The target is the bacterial ribonuclease VapC: MIVLLASTVLIDVLRARANRRAQLAELVEGGHTLATTALNIGEVYAGMRPGEEAKTEAFLSGLECYPITAAIARRAGSLKGKWAQKGRTLTLADMLVAATALEHDLTLMTDNRKDFPVAGLHLLP

The starting binder is a nanobody: QLQLVESGGGLVQAGGSMRLSCAASRNVNRFVMGWHRQAPGKQRELVAKIFAFLAFYADSVKGRFTISRDNTKNTVYLQMNSLKVEDTAVYYCAAYHPAGTEVYWGQGTQVTVSS

Predicted structure:
């Protein structure tokens, strides 16, 4: 399967947190593909610390990268709007990631399952 | 089509060091790269593998061997320190895409550790 990594997962791998390196190694050994979106790449670089440049590039260059298309953006906006009608504000960034996973039938790995109350979305903790 | 060429093997005294190289014929950034070895009369065994910067080692070599990669040269390295006679084997470079079914192998390079 293709596992889409949210930004917090990417950061945890880069900083050796939450046992994510071992978890991702097991997925790779199981024949799964690791992916992210162009949005998540931007978020990782925005939060990058001095001295992390080489390992960040080495890690991200090994991932499949999904673009944020107009179709994905439209779907993300609709998801955010529907939840806003129910009194819950979800971020556009999270909904772009969710919409990417839905458009490509990906499994989303995230620490923040509560931020993805999206029907049909497959999640991994 | 991916070709792998190992180099750097040879004869070394126990306690010594040796560095193996594996040059890939094209970009392997999205591949798992690894080193396996086969001693006479034994089955081929995993020594180390690397995906991106994430390295994984067999217990028998942890702390002595280091796998690394240089993506600008499409090359993977195995630094072997504190070598033991038991490390004597043919060392093979391997590469595979995680979602693929095909494993690409080099032809191997002999490492001989003398006491």

Numbering is sequential along each chain, not by an antibody scheme. The site on VapC is largely helical, with a hydrophobic patch that includes Val13, Leu14, Val28 and Phe59, bordered by the charged Arg21 and Glu29. Neighboring strands carry Thr33, Leu34 and Glu64.

The nanobody's CDR2 covers the patch with Phe51, Ala52 and Phe53. From CDR1, Arg30 forms a salt bridge with target Glu64, and from CDR3, Pro98 rests on target Val28. All structures and outcomes here come from computer models, and none has been checked by experiment. Each candidate is made from the baseline, the best design so far, and compared with it.

## Candidate 1: F51E

What happens when F51E puts an acid into CDR2?

The change is computed to be unfavorable. The binder's Phe51 lies against target Val28, whereas the glutamate variant cannot be placed reliably on VapC. A likely reason is that a carboxylate pays heavily to shed its water, and a valine offers nothing in return.

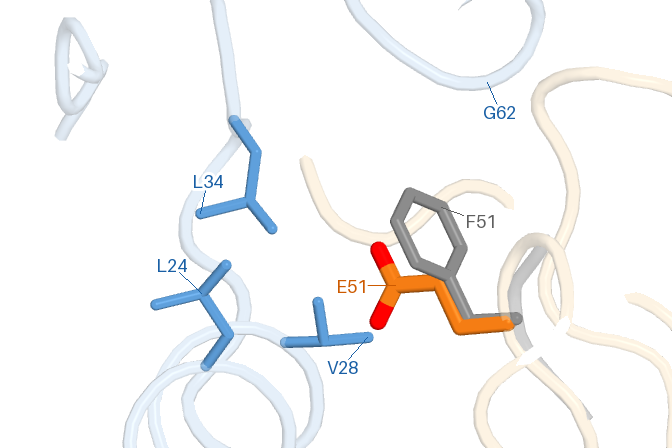
F51E laid onto the earlier design's pose, with the old side chain gray, the new one orange, and target Leu24, Val28, Leu34 and Gly62 blue. Only one of the repeated predictions is pictured each time, with dashes for its possible hydrogen bonds; the text follows the consensus of the predictions, so the two can differ.

## Candidate 2: A52L

How does a larger aliphatic side chain fare in A52L?

It is predicted to be harmful. Ala52 touches the target's Phe59 with only a methyl group, and with leucine the model finds no convincing arrangement of the complex. The space beside that helix may be too tight for a branched side chain.

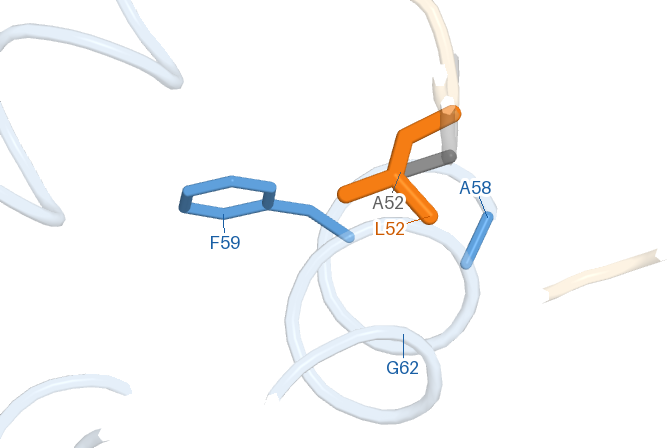
A52L beside target Ala58, Phe59 and Gly62.

## Candidate 3: N29H and P98L

What comes of pairing N29H in CDR1 with P98L in CDR3?

Together they are computed to be unfavorable. In the baseline, Asn29 meets target Ser61 and Pro98 meets target Val28. With both replaced, the binding mode becomes uncertain. Added bulk or the loss of proline's rigidity could be responsible, but neither change can be blamed alone.

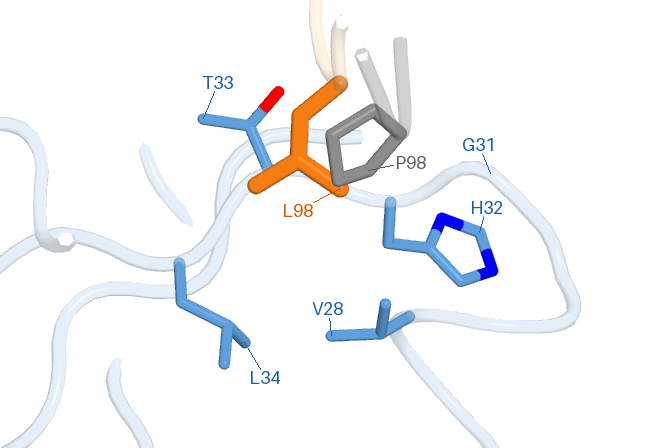
P98L with target Val28, Gly31, His32, Thr33 and Leu34.

## Candidate 4: N29Q

Does one extra methylene matter in N29Q?

Yes, the prediction is that it does harm. Glutamine keeps the amide of Asn29, which sits against target Ser61, yet no dependable pose emerges. This suggests that side-chain length matters here, although there are no new contacts to confirm it.

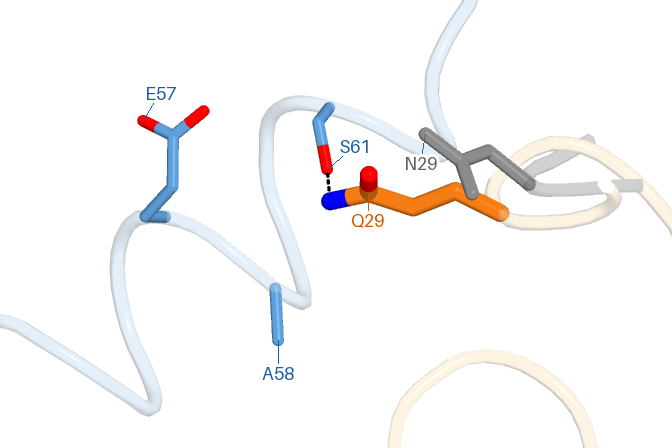
N29Q near target Glu57, Ala58 and Ser61.

## Candidate 5: A52Y

What does an aromatic ring do in A52Y?

The computed effect is unfavorable, and the starting design remains the baseline. Tyrosine might in principle stack on target Phe59, the partner of Ala52, but the variant has no well-defined placement. Since leucine also fares worse than alanine, limited room is the simplest inference.

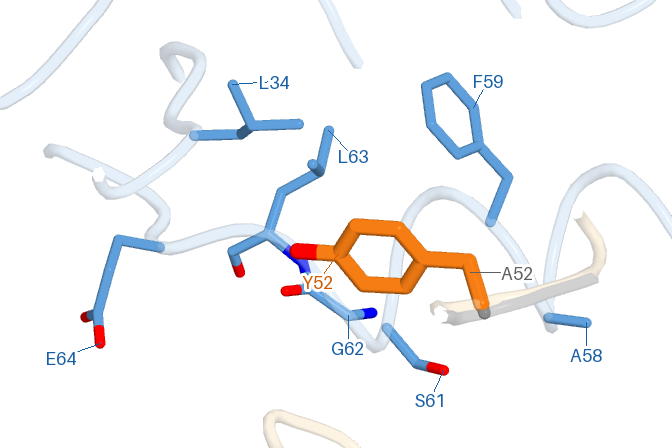
A52Y laid onto the earlier design's pose, near target Leu34, Ala58, Phe59 and Gly62.

## Candidate 6: F53P and A99R

How does the design respond to F53P with A99R?

The pair is predicted to be harmless but no real help, so it is not kept. Pro53 retains the phenylalanine's contacts with target Val13, Arg21 and Phe59 but misses Leu14. Where Ala99 only grazes target Gly31 and Thr33, Arg99 forms a salt bridge with Glu64.

Other contacts shift too. Binder Lys49 trades its salt bridge with target Glu29 for a hydrogen bond to that residue's backbone, Ala52 leaves target Phe59, and binder Val32 replaces Pro98 against target Val28. Gains and losses may simply cancel.

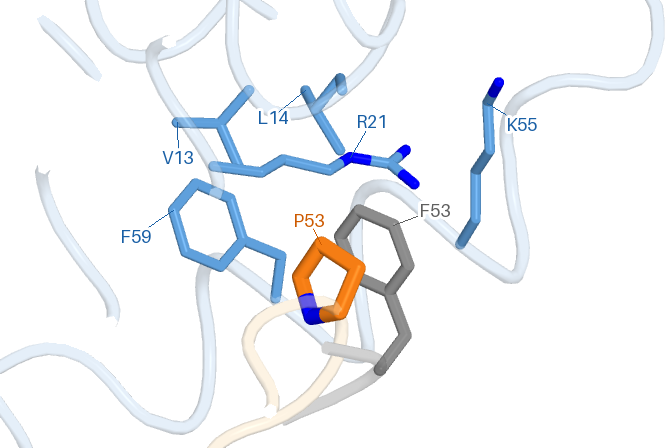
F53P among target Val13, Leu14, Arg21, Lys55 and Phe59.

## Candidate 7: P98S

What if P98S gives CDR3 a small polar residue?

The result is computed to be about neutral, and the baseline stays. Unlike proline, serine has a backbone NH and a hydroxyl. Ser98 gives up target Val28, hydrogen-bonds through its backbone to Thr33, and also bonds to Glu64. Binder Phe51 gains contact with target Gly62 and Leu63, but Lys49 loses its salt bridge to target Glu29, perhaps offsetting the additions.

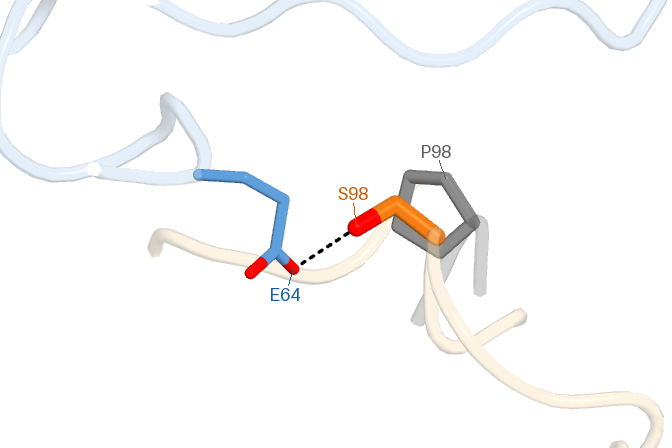
P98S near target Glu64, with the old binder laid onto the new pose.

## Candidate 8: P98Q

How does a longer polar residue compare in P98Q?

This change is predicted to be helpful, and it enters the baseline. In place of proline's contact with target Val28, Gln98 lies along Thr33 and hydrogen-bonds to the backbone of Leu34. Binder Lys49 settles against target Glu29, and Phe51 reaches target Gly62 and Leu63.

Serine brings the same Phe51 contacts without a net gain. Glutamine's advantage may therefore lie in reaching the strand's backbone while leaving the Lys49 salt bridge intact.

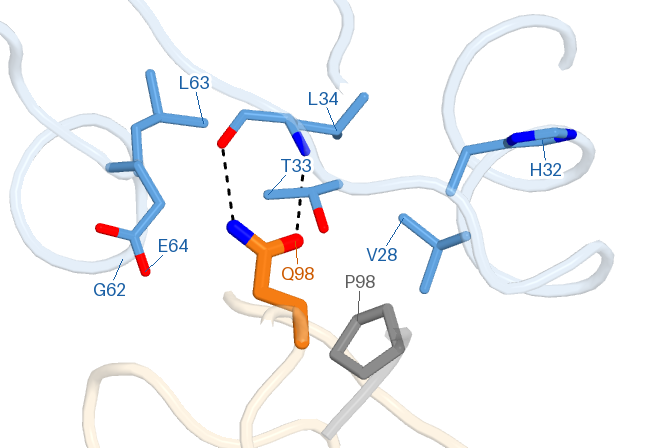
P98Q with target Val28, Thr33, Leu34, Gly62 and Glu64.

## Candidate 9: F56T and Y96R

What follows when F56T and Y96R remove two aromatic rings?

The combination is computed to be favorable, and both changes are carried forward. Phe56 presses on target Glu29, which Thr56 only brushes. Binder position 96 hardly meets target Val28 as either tyrosine or arginine. Elsewhere, Asn29 gains packing and a hydrogen bond with target Ser61.

Removing a ring from beside a carboxylate could help, as could adding positive charge near the site's glutamates. The contacts do not settle which change matters.

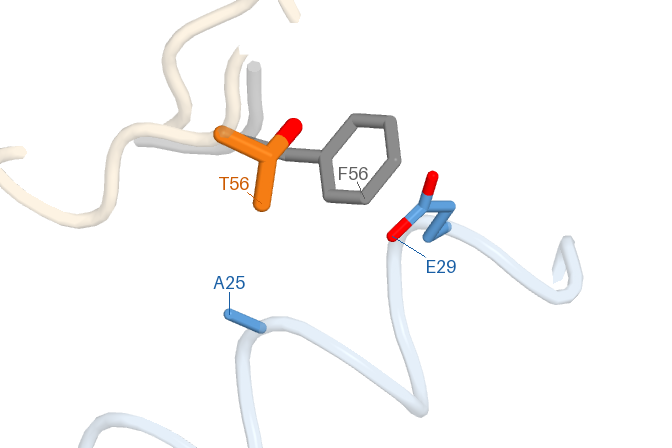
F56T beside target Ala25 and Glu29.

## Candidate 10: L54I

Does moving a side-chain branch make a difference in L54I?

Very little: the swap is predicted to be harmless, and the baseline keeps leucine. Both isomers rest against target Arg21, whose long aliphatic stem can presumably accommodate either shape.

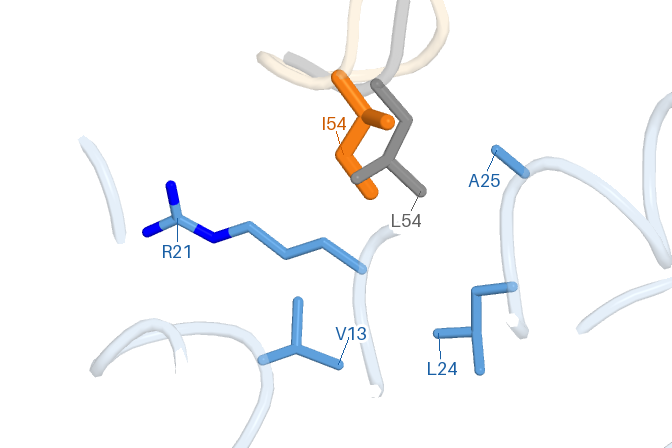
L54I near target Val13, Arg21, Leu24 and Ala25.

## Candidate 11: L54W and R96W

What is the effect of two tryptophans, L54W and R96W?

They are computed to be strongly unfavorable. Trp54 keeps leucine's contact with target Arg21, bonds to its backbone, and spreads over Leu24, Ala25, Val28, Leu34 and Phe59. Trp96 has no stable partner, where Arg96 skims target Val28. Meanwhile, binder Arg30 loses a hydrogen bond to the backbone of target Leu63, and Lys49 loses its packing on target Glu29.

A longer list of contacts need not mean a better design. Trp54 may wedge the surfaces out of alignment, or replacing Arg96 may be costly, and this pair cannot distinguish the two.

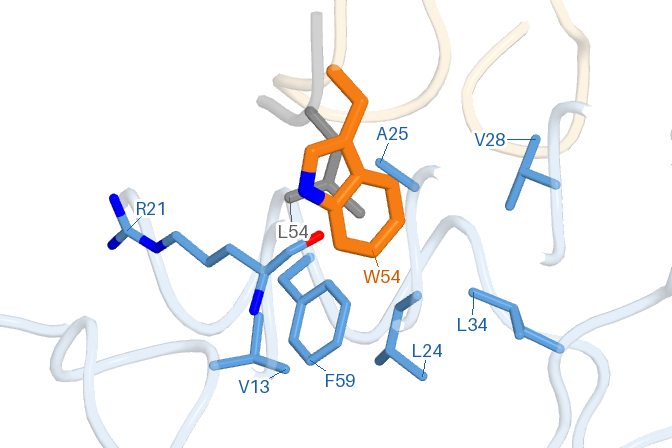
L54W among target Arg21, Leu24, Ala25, Val28, Leu34 and Phe59.

## Candidate 12: R30W

What happens when R30W exchanges a charge for a ring in CDR1?

The model predicts severe harm. Arg30 lies over target Gly62, hydrogen-bonds to the Leu63 backbone and pairs with the charge of Glu64. With tryptophan, no trustworthy pose remains. An indole cannot form that salt bridge, so the arginine probably serves as a polar anchor.

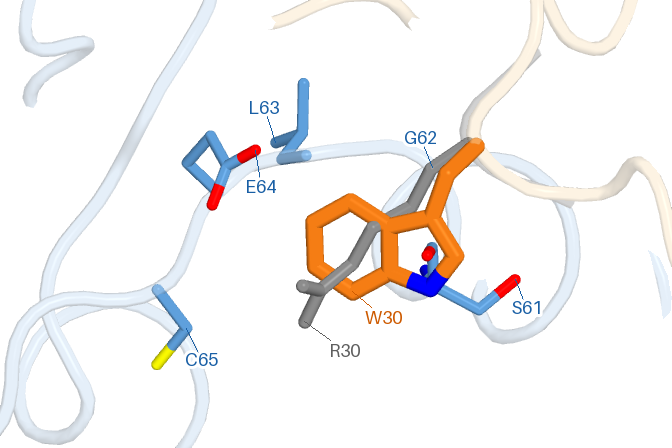
R30W beside target Ser61, Gly62, Leu63, Glu64 and Cys65.

## Candidate 13: F51L

How does a smaller hydrophobic residue fare in F51L?

Leucine is computed to be favorable, giving a new baseline. Phe51 touches target Val28 and Gly62, while Leu51 touches Val28 and Leu34. Binder Val32 now reaches target Val28, and Thr56 closes on target Ala25 and Glu29, although Lys49 no longer packs against that glutamate.

Leucine seems to let neighboring residues sit closer. Read alongside F51E, this suggests that the position needs a nonpolar side chain and that a ring is a less comfortable fit.

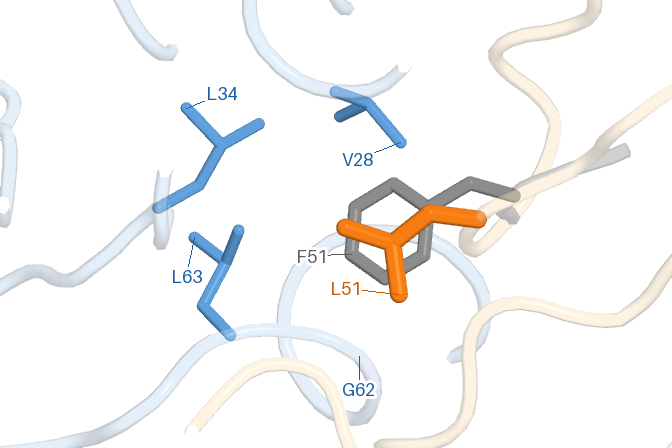
F51L with target Val28, Leu34, Gly62 and Leu63.

## Candidate 14: A99H

What does A99H do in CDR3?

It is predicted to be harmful, so alanine stays. His99 keeps the alanine's contact with target Glu64 and adds Thr33, but the binder's adjacent Gln98 loses its own packing on Glu64. The imidazole may gain its place at the expense of a more useful neighbor.

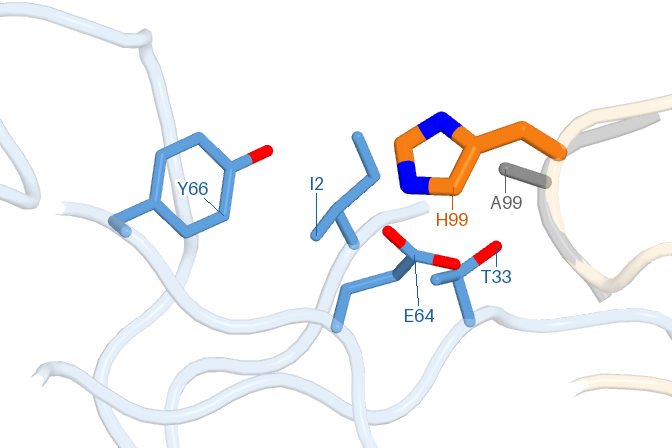
A99H near target Ile2, Thr33, Glu64 and Tyr66.

## Candidate 15: R30F and L51F

What results from combining R30F with the reversal L51F?

The computed outcome is very unfavorable. In the baseline, Arg30 engages target Gly62, Leu63 and Glu64, and Leu51 meets target Val28 and Leu34. The double variant cannot be positioned with any certainty. Earlier baselines have a defined pose with Phe51, so losing the arginine is probably the larger problem, in line with R30W.

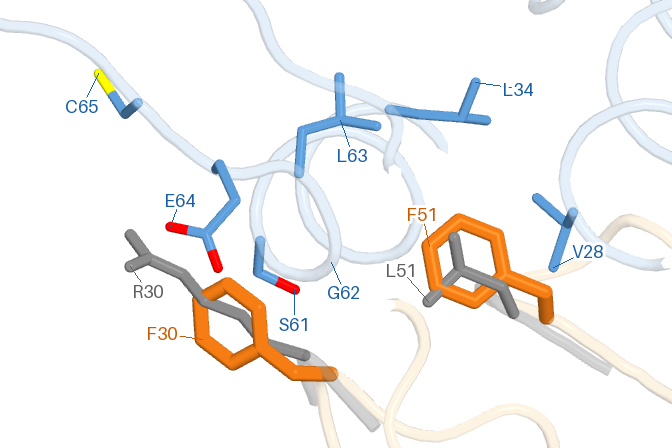
R30F and L51F with target Val28, Leu34, Gly62, Leu63 and Glu64.

## Candidate 16: F53L and R96L

How do two leucines, F53L and R96L, affect the design?

The pair is predicted to be harmful and is set aside. Phe53 spans target Val13, Leu14, Arg21 and Phe59, whereas Leu53 reaches only Lys55 and Phe59. Leu96 makes no lasting contact, where Arg96 lightly touches target Gly31. Binder Leu51, Thr56 and Gln98 also lose packing on target Leu34, Glu29 and Glu64, respectively. Poorer coverage of the hydrophobic patch is a plausible cause, though R96L may contribute.

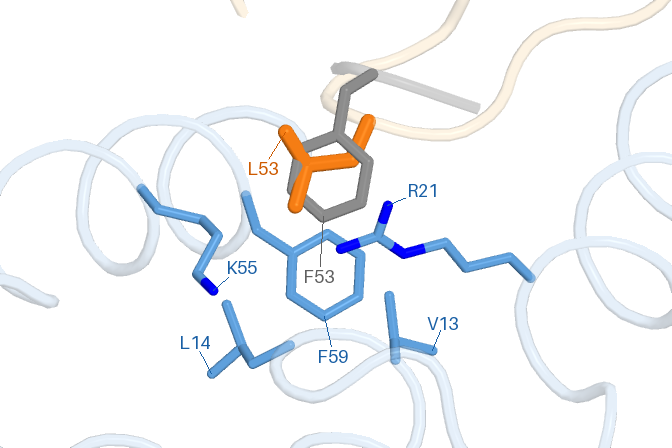
F53L among target Val13, Leu14, Arg21, Lys55 and Phe59.

## What VapC asks of a binder

The best design is candidate 13, which carries F51L, F56T, Y96R and P98Q. It is computed to be far more favorable than the start, and its interface is modelled with confidence.

Its sequence is: QLQLVESGGGLVQAGGSMRLSCAASRNVNRFVMGWHRQAPGKQRELVAKILAFLATYADSVKGRFTISRDNTKNTVYLQMNSLKVEDTAVYYCAARHQAGTEVYWGQGTQVTVSS

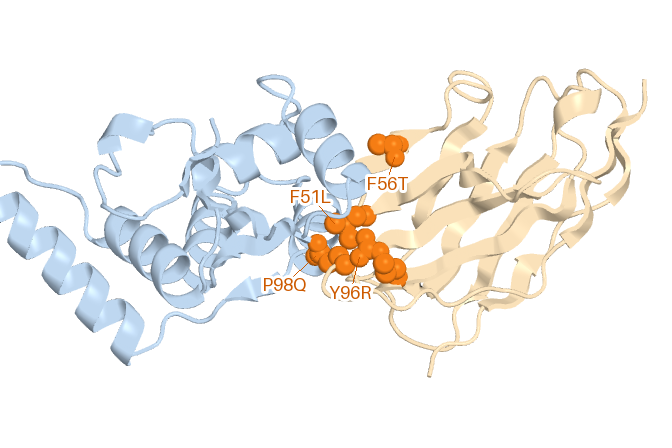
The final complex, with the target pale blue, the binder pale orange, and side chains that differ from the start as orange spheres.

The predictions favor a closely fitted, nonpolar CDR2. Leucine at 51 suits target Val28 and Leu34, a small alanine at 52 meets target Phe59, and phenylalanine at 53 extends to target Val13 and Leu14. Either leucine or isoleucine serves at 54, against target Arg21.

Around this core, they favor polar side chains that reach the target's backbone. Binder Arg30 bonds to the backbone of target Leu63 while pairing with Glu64, Gln98 bonds to that of target Leu34 and Gly62, and Lys49 to that of target Glu29. In the binder, asparagine is preferred to glutamine at 29, and alanine to histidine at 99. Thr56 and Arg96 are supported only as a pair.

The models argue against aromatic residues at binder position 30, an acid at 51, bulk at 52, and the paired tryptophans at 54 and 96. They also caution against adding contacts at one position when doing so costs established ones elsewhere.